# Reading a minibinder interface, mutation by mutation

The target is PTS sugar transporter subunit IIA from Lactobacillaceae, possibly a single domain of it: MIPILVITHGESASKLVETAEMITGKQDECQTVKFVMGESLDKLKDDIVDHINKFENTSDMLCLADLKGGTPFNVLVELTKKYPKMDIITGVNVPMLMETFIQRTIGISKENLIRKAIDAGHKGIYRYEHVLSKKDDEEF

The starting design is a 67-residue minibinder: MSEEEERRLEKILALIREQYRAFRDGRIPPEFFRIFLNHVREQYKGERVRRLVREFLRDVNEFMRRQ

A model of the two together, with the target as the first chain:
Amino acid sequence: MIPILVITHGESASKLVETAEMITGKQDECQTVKFVMGESLDKLKDDIVDHINKFENTSDMLCLADLKGGTPFNVLVELTKKYPKMDIITGVNVPMLMETFIQRTIGISKENLIRKAIDAGHKGIYRYEHVLSKKDDEEF
Amino acid sequence: MSEEEERRLEKILALIREQYRAFRDGRIPPEFFRIFLNHVREQYKGERVRRLVREFLRDVNEFMRRQ
């Protein structure tokens, strides 16, 4: 099972995972890390490594960050020197997490998991479209 | 269909049925089961998955209407 690390500015990593787990069920091999404003970069790095060490297999992990170019993302990029098989995607949201958890449960290569997770993250973002005529096609 | 694709199809069908059992047993709220089904419907286009999701969406919608 592909280990998942979720890292964000503030508490959102744990809360996003909590929401996804309400839908998919409890997820093993998933760690969350928060970045607290004012925390040293060395302390954040050590915290990430401590959470990675809780995984059974650390060589083939997928990291989900909130913001491209943010401190969590930049520290992960630096850590790729230590974990050369680490992959990183950004813009984590609940649909991305739901698909990540489903796909790794039913079996998938990491390359295909990344593609499906990104796609689900985009497909889960929807602008409600007003229907000018009466809506009578579906109950929900 | 490749043997791998068939195995993955059987696994997603099994996962959908497990989530259905959780819903029926009261282990997950009906709303969350419906959200799971809608997510699967958006991500999986195979006819066998679509039929099962459609069937279970009818069931959960009926259950929620009676509440």

The site is mostly helical. Target M22, I23, P95, M98, I102 and I106 offer nonpolar surface, alongside polar T24, E99 and Q103. The binder meets it mainly with its first two helices and the loop after the second.

Every structure and binding effect here, however plausible, is computed rather than measured. Each step mutates the binder and is compared with the parent, the best design so far.

## Step 1: Q19R

Problem: Binder Q19, in helix 1, hydrogen-bonds to the backbone of target I23. What does arginine do here?

Solution: Q19R is expected to help and is carried forward. R19 keeps the hydrogen bond and also rests against target T24, so its longer side chain probably adds useful packing.

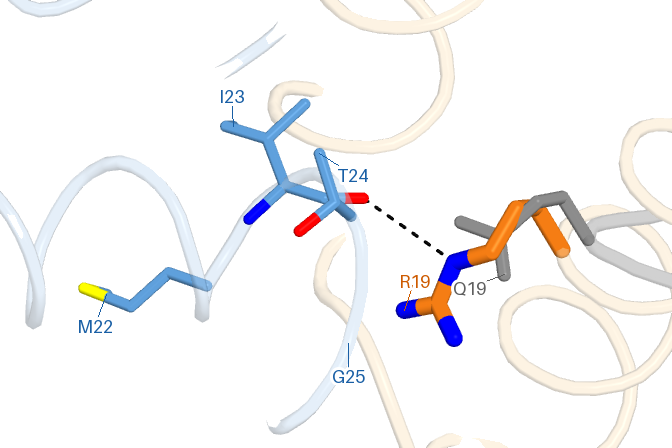
Q19R beside target I23 and T24, with the old side chain gray, the new one orange and target residues blue. Each close-up shows one of several predicted models, with close polar atoms joined by dashes; the discussion ignores those that don't recur across predictions.

## Step 2: I35Y

Problem: Binder I35, in helix 2, packs against target I23. How does tyrosine compare?

Solution: It comes out behind in the prediction and is dropped. Y35 reaches target M98 as well as I23, but binder R8 loses its hydrogen bond to target Q103. The bulky ring may disturb how the binder sits.

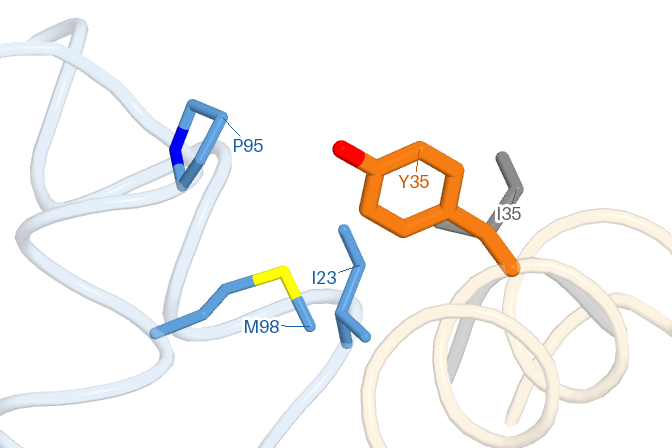
I35Y with target I23, P95 and M98.

## Step 3: E42D

Problem: Binder E42, in helix 2, only grazes target K123. What follows from shortening it to aspartate?

Solution: The prediction is essentially unchanged, and the parent stays. D42 lies near target E139, and binder K45 near target K123. These like-charge pairings apparently cost little.

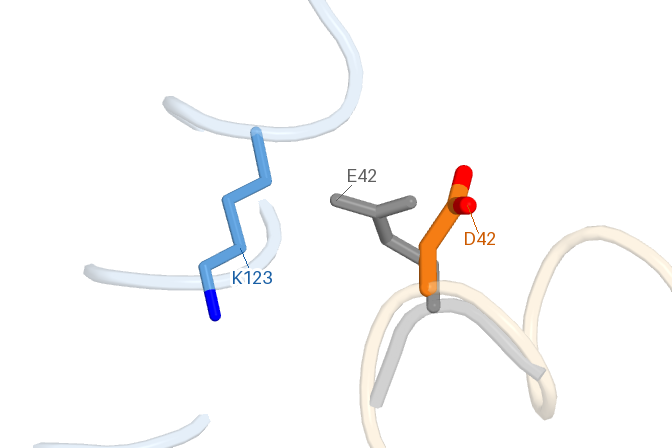
E42D with target K123.

## Step 4: I28M, H39N, R65H

Problem: In binder helix 2, H39 packs against target P95, M98 and E99 and hydrogen-bonds to E99. Loop residue I28 brushes target M22 and I23, while R65 in helix 3 has no stable contact. What if all three change?

Solution: The result is a large predicted loss, and the set is discarded. No reliable binding pose emerges. Losing the well-connected histidine is a plausible cause, but the mutations cannot be separated.

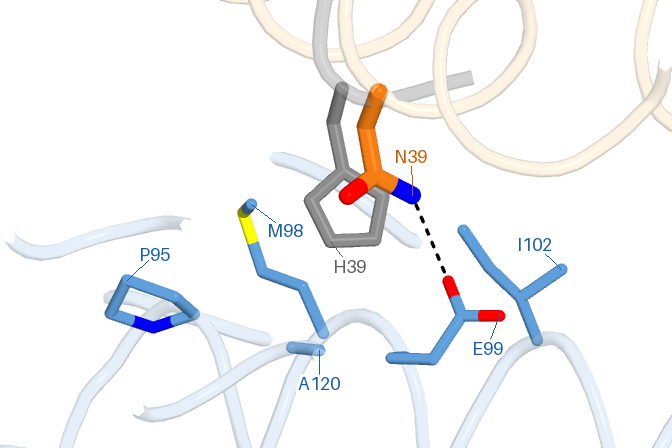
H39N among target P95, M98, E99 and I102.

## Step 5: R8N, F32W, E42D

Problem: Binder R8, in helix 1, lies against target I106 and hydrogen-bonds to target Q103 and the G107 backbone. In helix 2, F32 covers target M22 and I23, and E42 skims target K123. How does this trio fare?

Solution: It ranks far lower and is not kept. N8 still touches target I106 but makes neither hydrogen bond, while W32 retains the old contacts. Binder K11 gains a bond to the I106 backbone, but R19 leaves target T24 and Y44 leaves I106. Since E42D alone is neutral, suspicion falls on the other two.

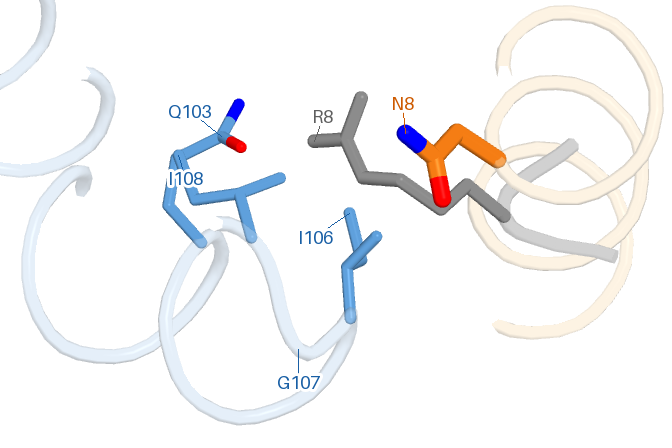
R8N near target Q103, I106 and G107.

## Step 6: R19L, F36W, Q43K

Problem: Binder R19 contacts target I23 and T24. In helix 2, F36 packs against target I23 and I102, and Q43 against target E99 and A120. What do leucine, tryptophan and lysine bring?

Solution: Together they are expected to hurt badly, so the parent stands. The model finds no convincing placement for the binder. Crowding by tryptophan or the loss of arginine could contribute, though neither is isolated.

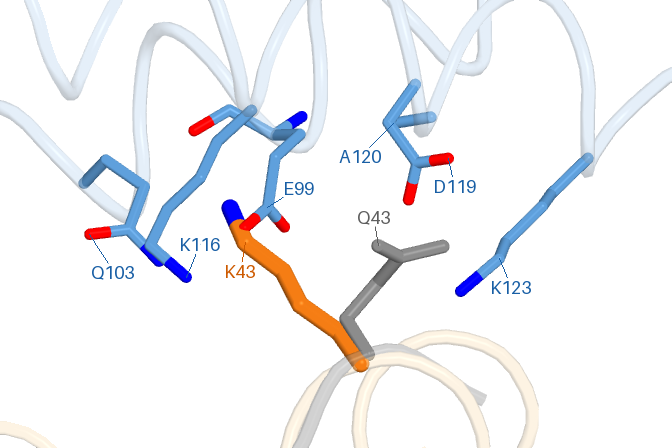
Q43K, laid onto the parent's pose, near target E99, K116, A120 and K123.

## Step 7: F32A, Q43M

Problem: Binder F32 sits on target M22 and I23, and Q43 on target E99 and A120. What happens with alanine and methionine in their places?

Solution: The pair is predicted to boost binding and becomes the parent. A32 makes only glancing contact, while M43 spreads across target E99, D119, A120 and K123. Flexible, nonpolar methionine may suit the carbon portions of these residues, although either mutation could supply the gain.

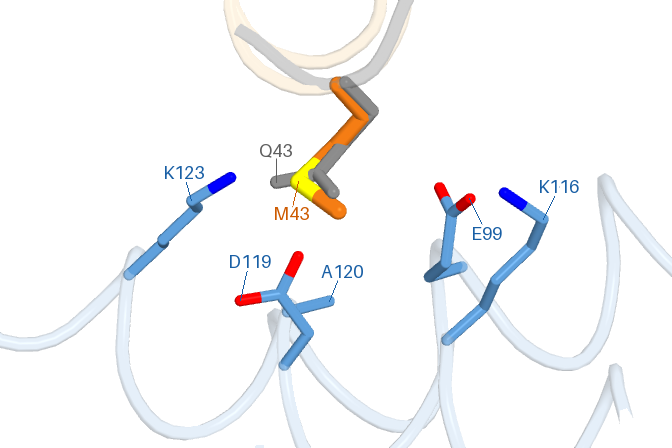
Q43M with target E99, D119, A120 and K123.

## Step 8: Y44F

Problem: Binder Y44, in the loop after helix 2, initially hydrogen-bonds to target E99 and Q103, but has no lasting contact in this parent. What does removing its hydroxyl do?

Solution: Y44F comes out ahead in the prediction and is kept. F44 packs against target I106, while binder M43 moves from target D119, A120 and K123 to I102 and Q103. Without a hydroxyl needing water or a partner, the ring probably settles more easily on nonpolar surface.

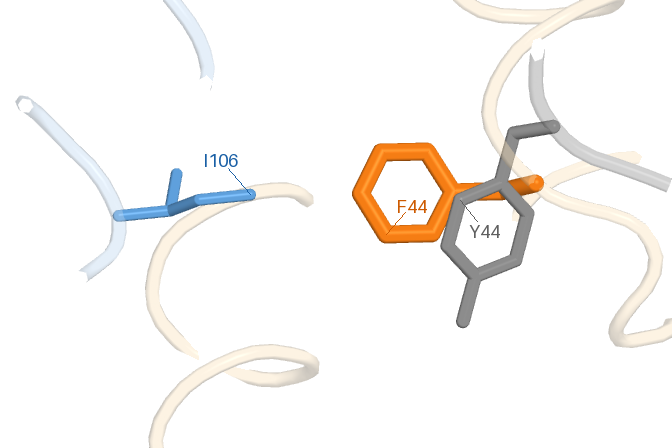
Y44F beside target I106.

## Step 9: I12N

Problem: Binder I12, in helix 1, rests on target I106. What is the effect of asparagine?

Solution: I12N is predicted to diminish binding sharply and is dropped. The pose shifts, N12 hardly reaches target Q103 or I106, and binder R8 loses its packing on I106. Binder R19, H39 and M43 pick up contacts, apparently without compensating. A polar amide is likely a poor partner for the target's isoleucine.

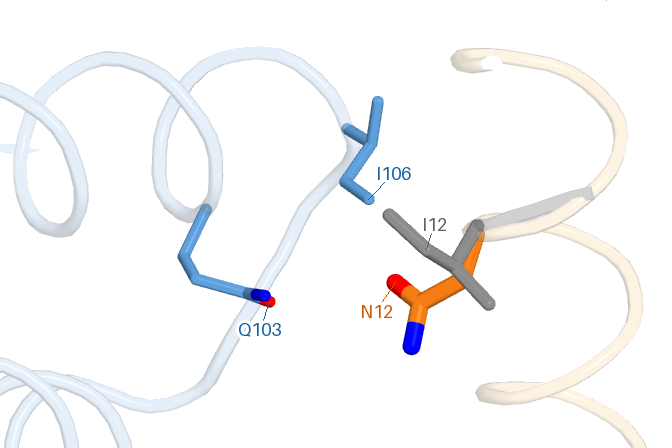
I12N with target Q103 and I106, the old binder laid onto the new pose.

## Step 10: F23W

Problem: Binder F23, in helix 1, makes no consistent contact with the target. What does a larger ring change?

Solution: The variant ranks level with the parent, which stays. W23 also remains off the interface, which likely explains the tie.

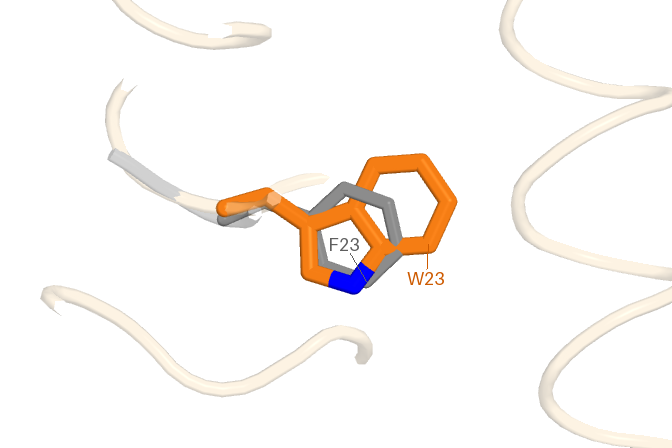
F23W, with no target residue close enough to draw.

## Step 11: R24K

Problem: Binder R24, next along helix 1, also lacks a stable target contact. How does lysine compare?

Solution: Predicted binding holds steady, and the mutation is not adopted. K24 preserves the charge and finds no target partner either.

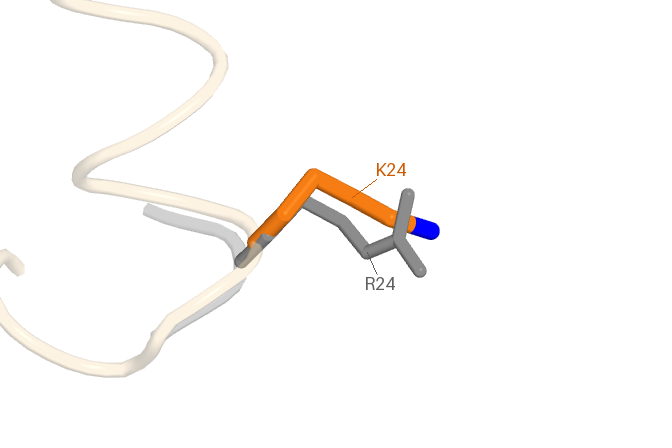
R24K, with no target residue within drawing range.

## Step 12: K11M, R19Q, A32F

Problem: Binder K11, in helix 1, touches target I106, while R19 touches target T24 and A32 target M22. What comes of placing methionine at 11 and restoring the starting residues at 19 and 32?

Solution: This is a large predicted loss, and the parent remains. M11 keeps the I106 contact, Q19 trades T24 packing for a bond to the target I23 backbone, and F32 covers target M22 and I23. Binder H39 adds a bond to the target E99 backbone. Undoing Q19R may contribute, but the contacts do not explain so steep a drop.

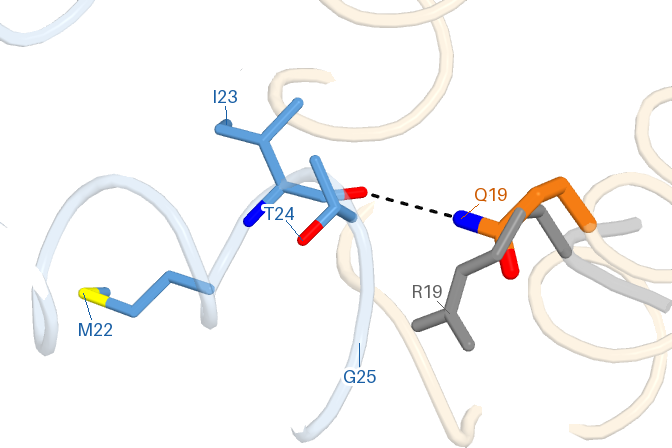
R19Q near target M22, I23 and T24.

## Step 13: R8N, I12F, L15H

Problem: Along binder helix 1, R8 hydrogen-bonds to target Q103 and G107, R8 and I12 pack against target I106, and L15 meets target I102. What happens when this face is rewritten?

Solution: The variant falls far behind in the prediction and is set aside. It has no dependable pose. Shortening the arginine, enlarging the isoleucine and making the leucine polar could each play a part.

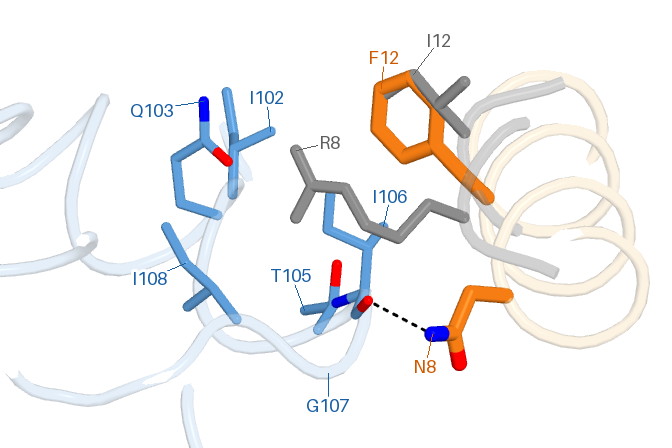
R8N and I12F with target I102, Q103, I106 and G107.

## Step 14: L15I, F36T

Problem: Binder L15 and F36 both contact target I102, and F36 also contacts target I23. How do isoleucine and threonine serve?

Solution: The pair is expected to hurt considerably and is not retained. I15 moves to target T105, and T36 hydrogen-bonds to the target I23 backbone. Binder R19 and P29 gain contacts around target M22, while M43 leaves target E99. Neither new residue covers I102, suggesting that the new contacts cannot replace that hydrophobic packing.

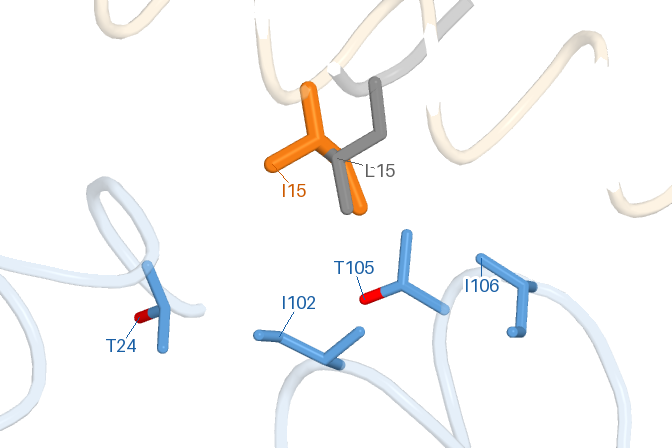
L15I with target T24, I102 and T105.

## Step 15: I12L, G46P, D59E

Problem: Binder I12 packs against target I106. Neither G46, in the loop, nor D59, in helix 3, stays in touch with the target. What do these three mutations do?

Solution: They give a predicted gain, and all carry forward. L12 keeps the I106 contact, binder R8 adds packing on target G107, and M43 returns from target I102 and Q103 to D119 and A120. P46 and E59 remain off the interface. Leucine may fit better, proline may stiffen the loop and glutamate may favor the helix, but their shares are unknown.

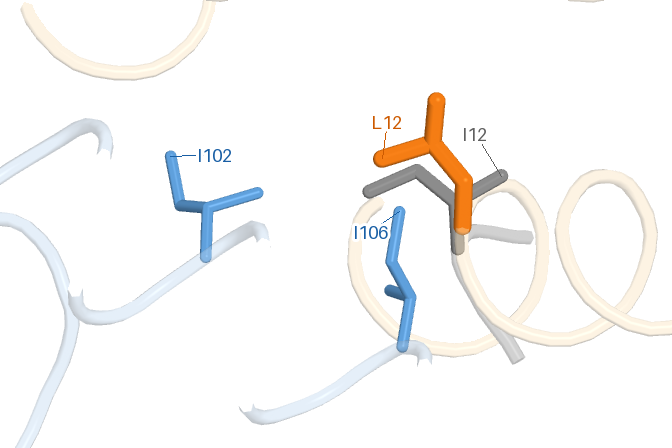
I12L beside target I102 and I106.

## Step 16: R19K, H39T, F44Y

Problem: Binder R19 lies on target T24, and H39 packs against target M98 and E99, hydrogen-bonding to the latter. F44 now contacts target E99, I102, Q103 and I106. How do lysine, threonine and tyrosine compare?

Solution: The combination ranks much lower and is discarded. K19 holds T24 and bonds to its backbone, but T39 loses the E99 bond and Y44 disengages. Binder L15 leaves target I102, and F36 leaves target I23. Weaker anchoring at 39 and 44 is a likely explanation, consistent with step 8.

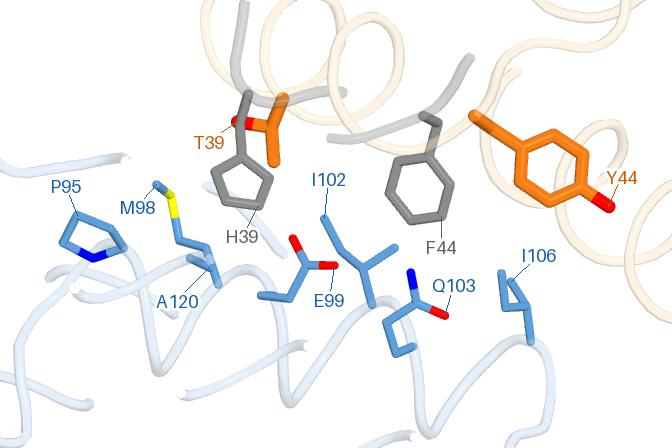
H39T and F44Y among target M98, E99, I102 and I106.

## Step 17: R8T

Problem: Binder R8 packs against target I106 and G107 and hydrogen-bonds to target Q103 and the G107 backbone. What does threonine do here?

Solution: R8T is predicted to diminish binding, so arginine stays. T8 retains only the I106 contact. Like asparagine in step 5, it seems too short to reach the polar partners.

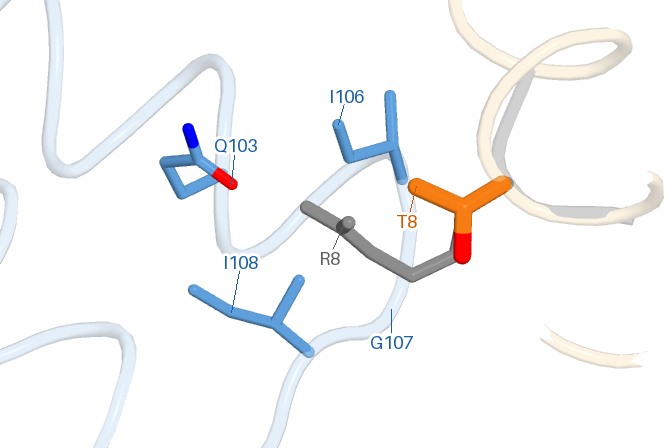
R8T with target Q103, I106 and G107.

## Step 18: R19L, A32I, F44V

Problem: Binder R19 meets target T24, A32 brushes target M22 and I23, and F44 spans target E99, I102, Q103 and I106. What results from aliphatic replacements at all three?

Solution: They bring a large predicted loss and are dropped. I32 packs against target I23, but L19 and V44 hold no steady contact. Binder R8 also loses its packing on target I106, and L15 on target I102. Hydrophobicity probably cannot substitute for reach, though no single mutation can be blamed.

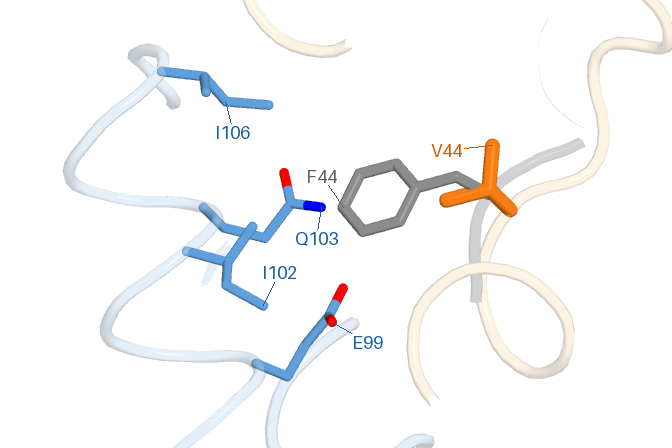
F44V near target E99, I102, Q103 and I106.

## What this target wants

The best design comes from step 15 and carries I12L, Q19R, F32A, Q43M, Y44F, G46P and D59E. It ranks far higher than the start, with a confidently predicted interface.

Its sequence is: MSEEEERRLEKLLALIRERYRAFRDGRIPPEAFRIFLNHVREMFKPERVRRLVREFLREVNEFMRRQ

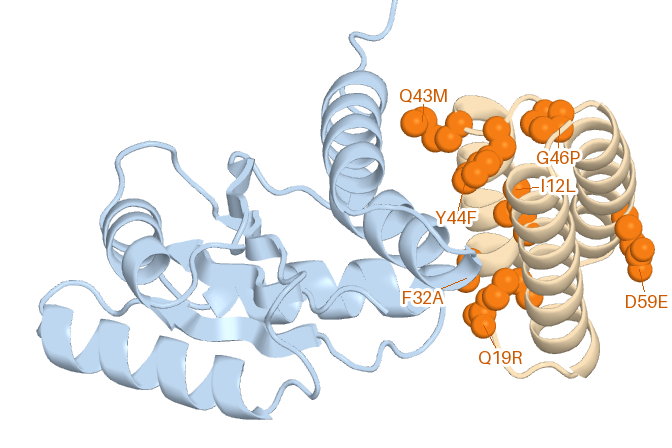
The final complex, with the target pale blue, the binder pale orange and side chains that differ from the start as orange spheres.

The predictions favor nonpolar cover for the target's I23, I102 and I106. The binder supplies it with leucine or isoleucine at 12, L15, I35, F36 and F44, with K11 also lying against target I106.

Around that core, they favor long side chains. Binder R8 hydrogen-bonds to target Q103 and G107, and R19 reaches target T24. Binder H39 bonds to target E99, while M43 stretches toward target A120 and A32 stays small. The evidence at 15, 32, 36, 39 and 43 comes only from combined mutations, so it is less certain.

The predictions argue against shortening binder R8, putting a polar amide at 12, or using tyrosine at 35 or 44. Conservative swaps at binder 23, 24 and 42 make little predicted difference, and an added contact is no guarantee of a gain when established ones are lost.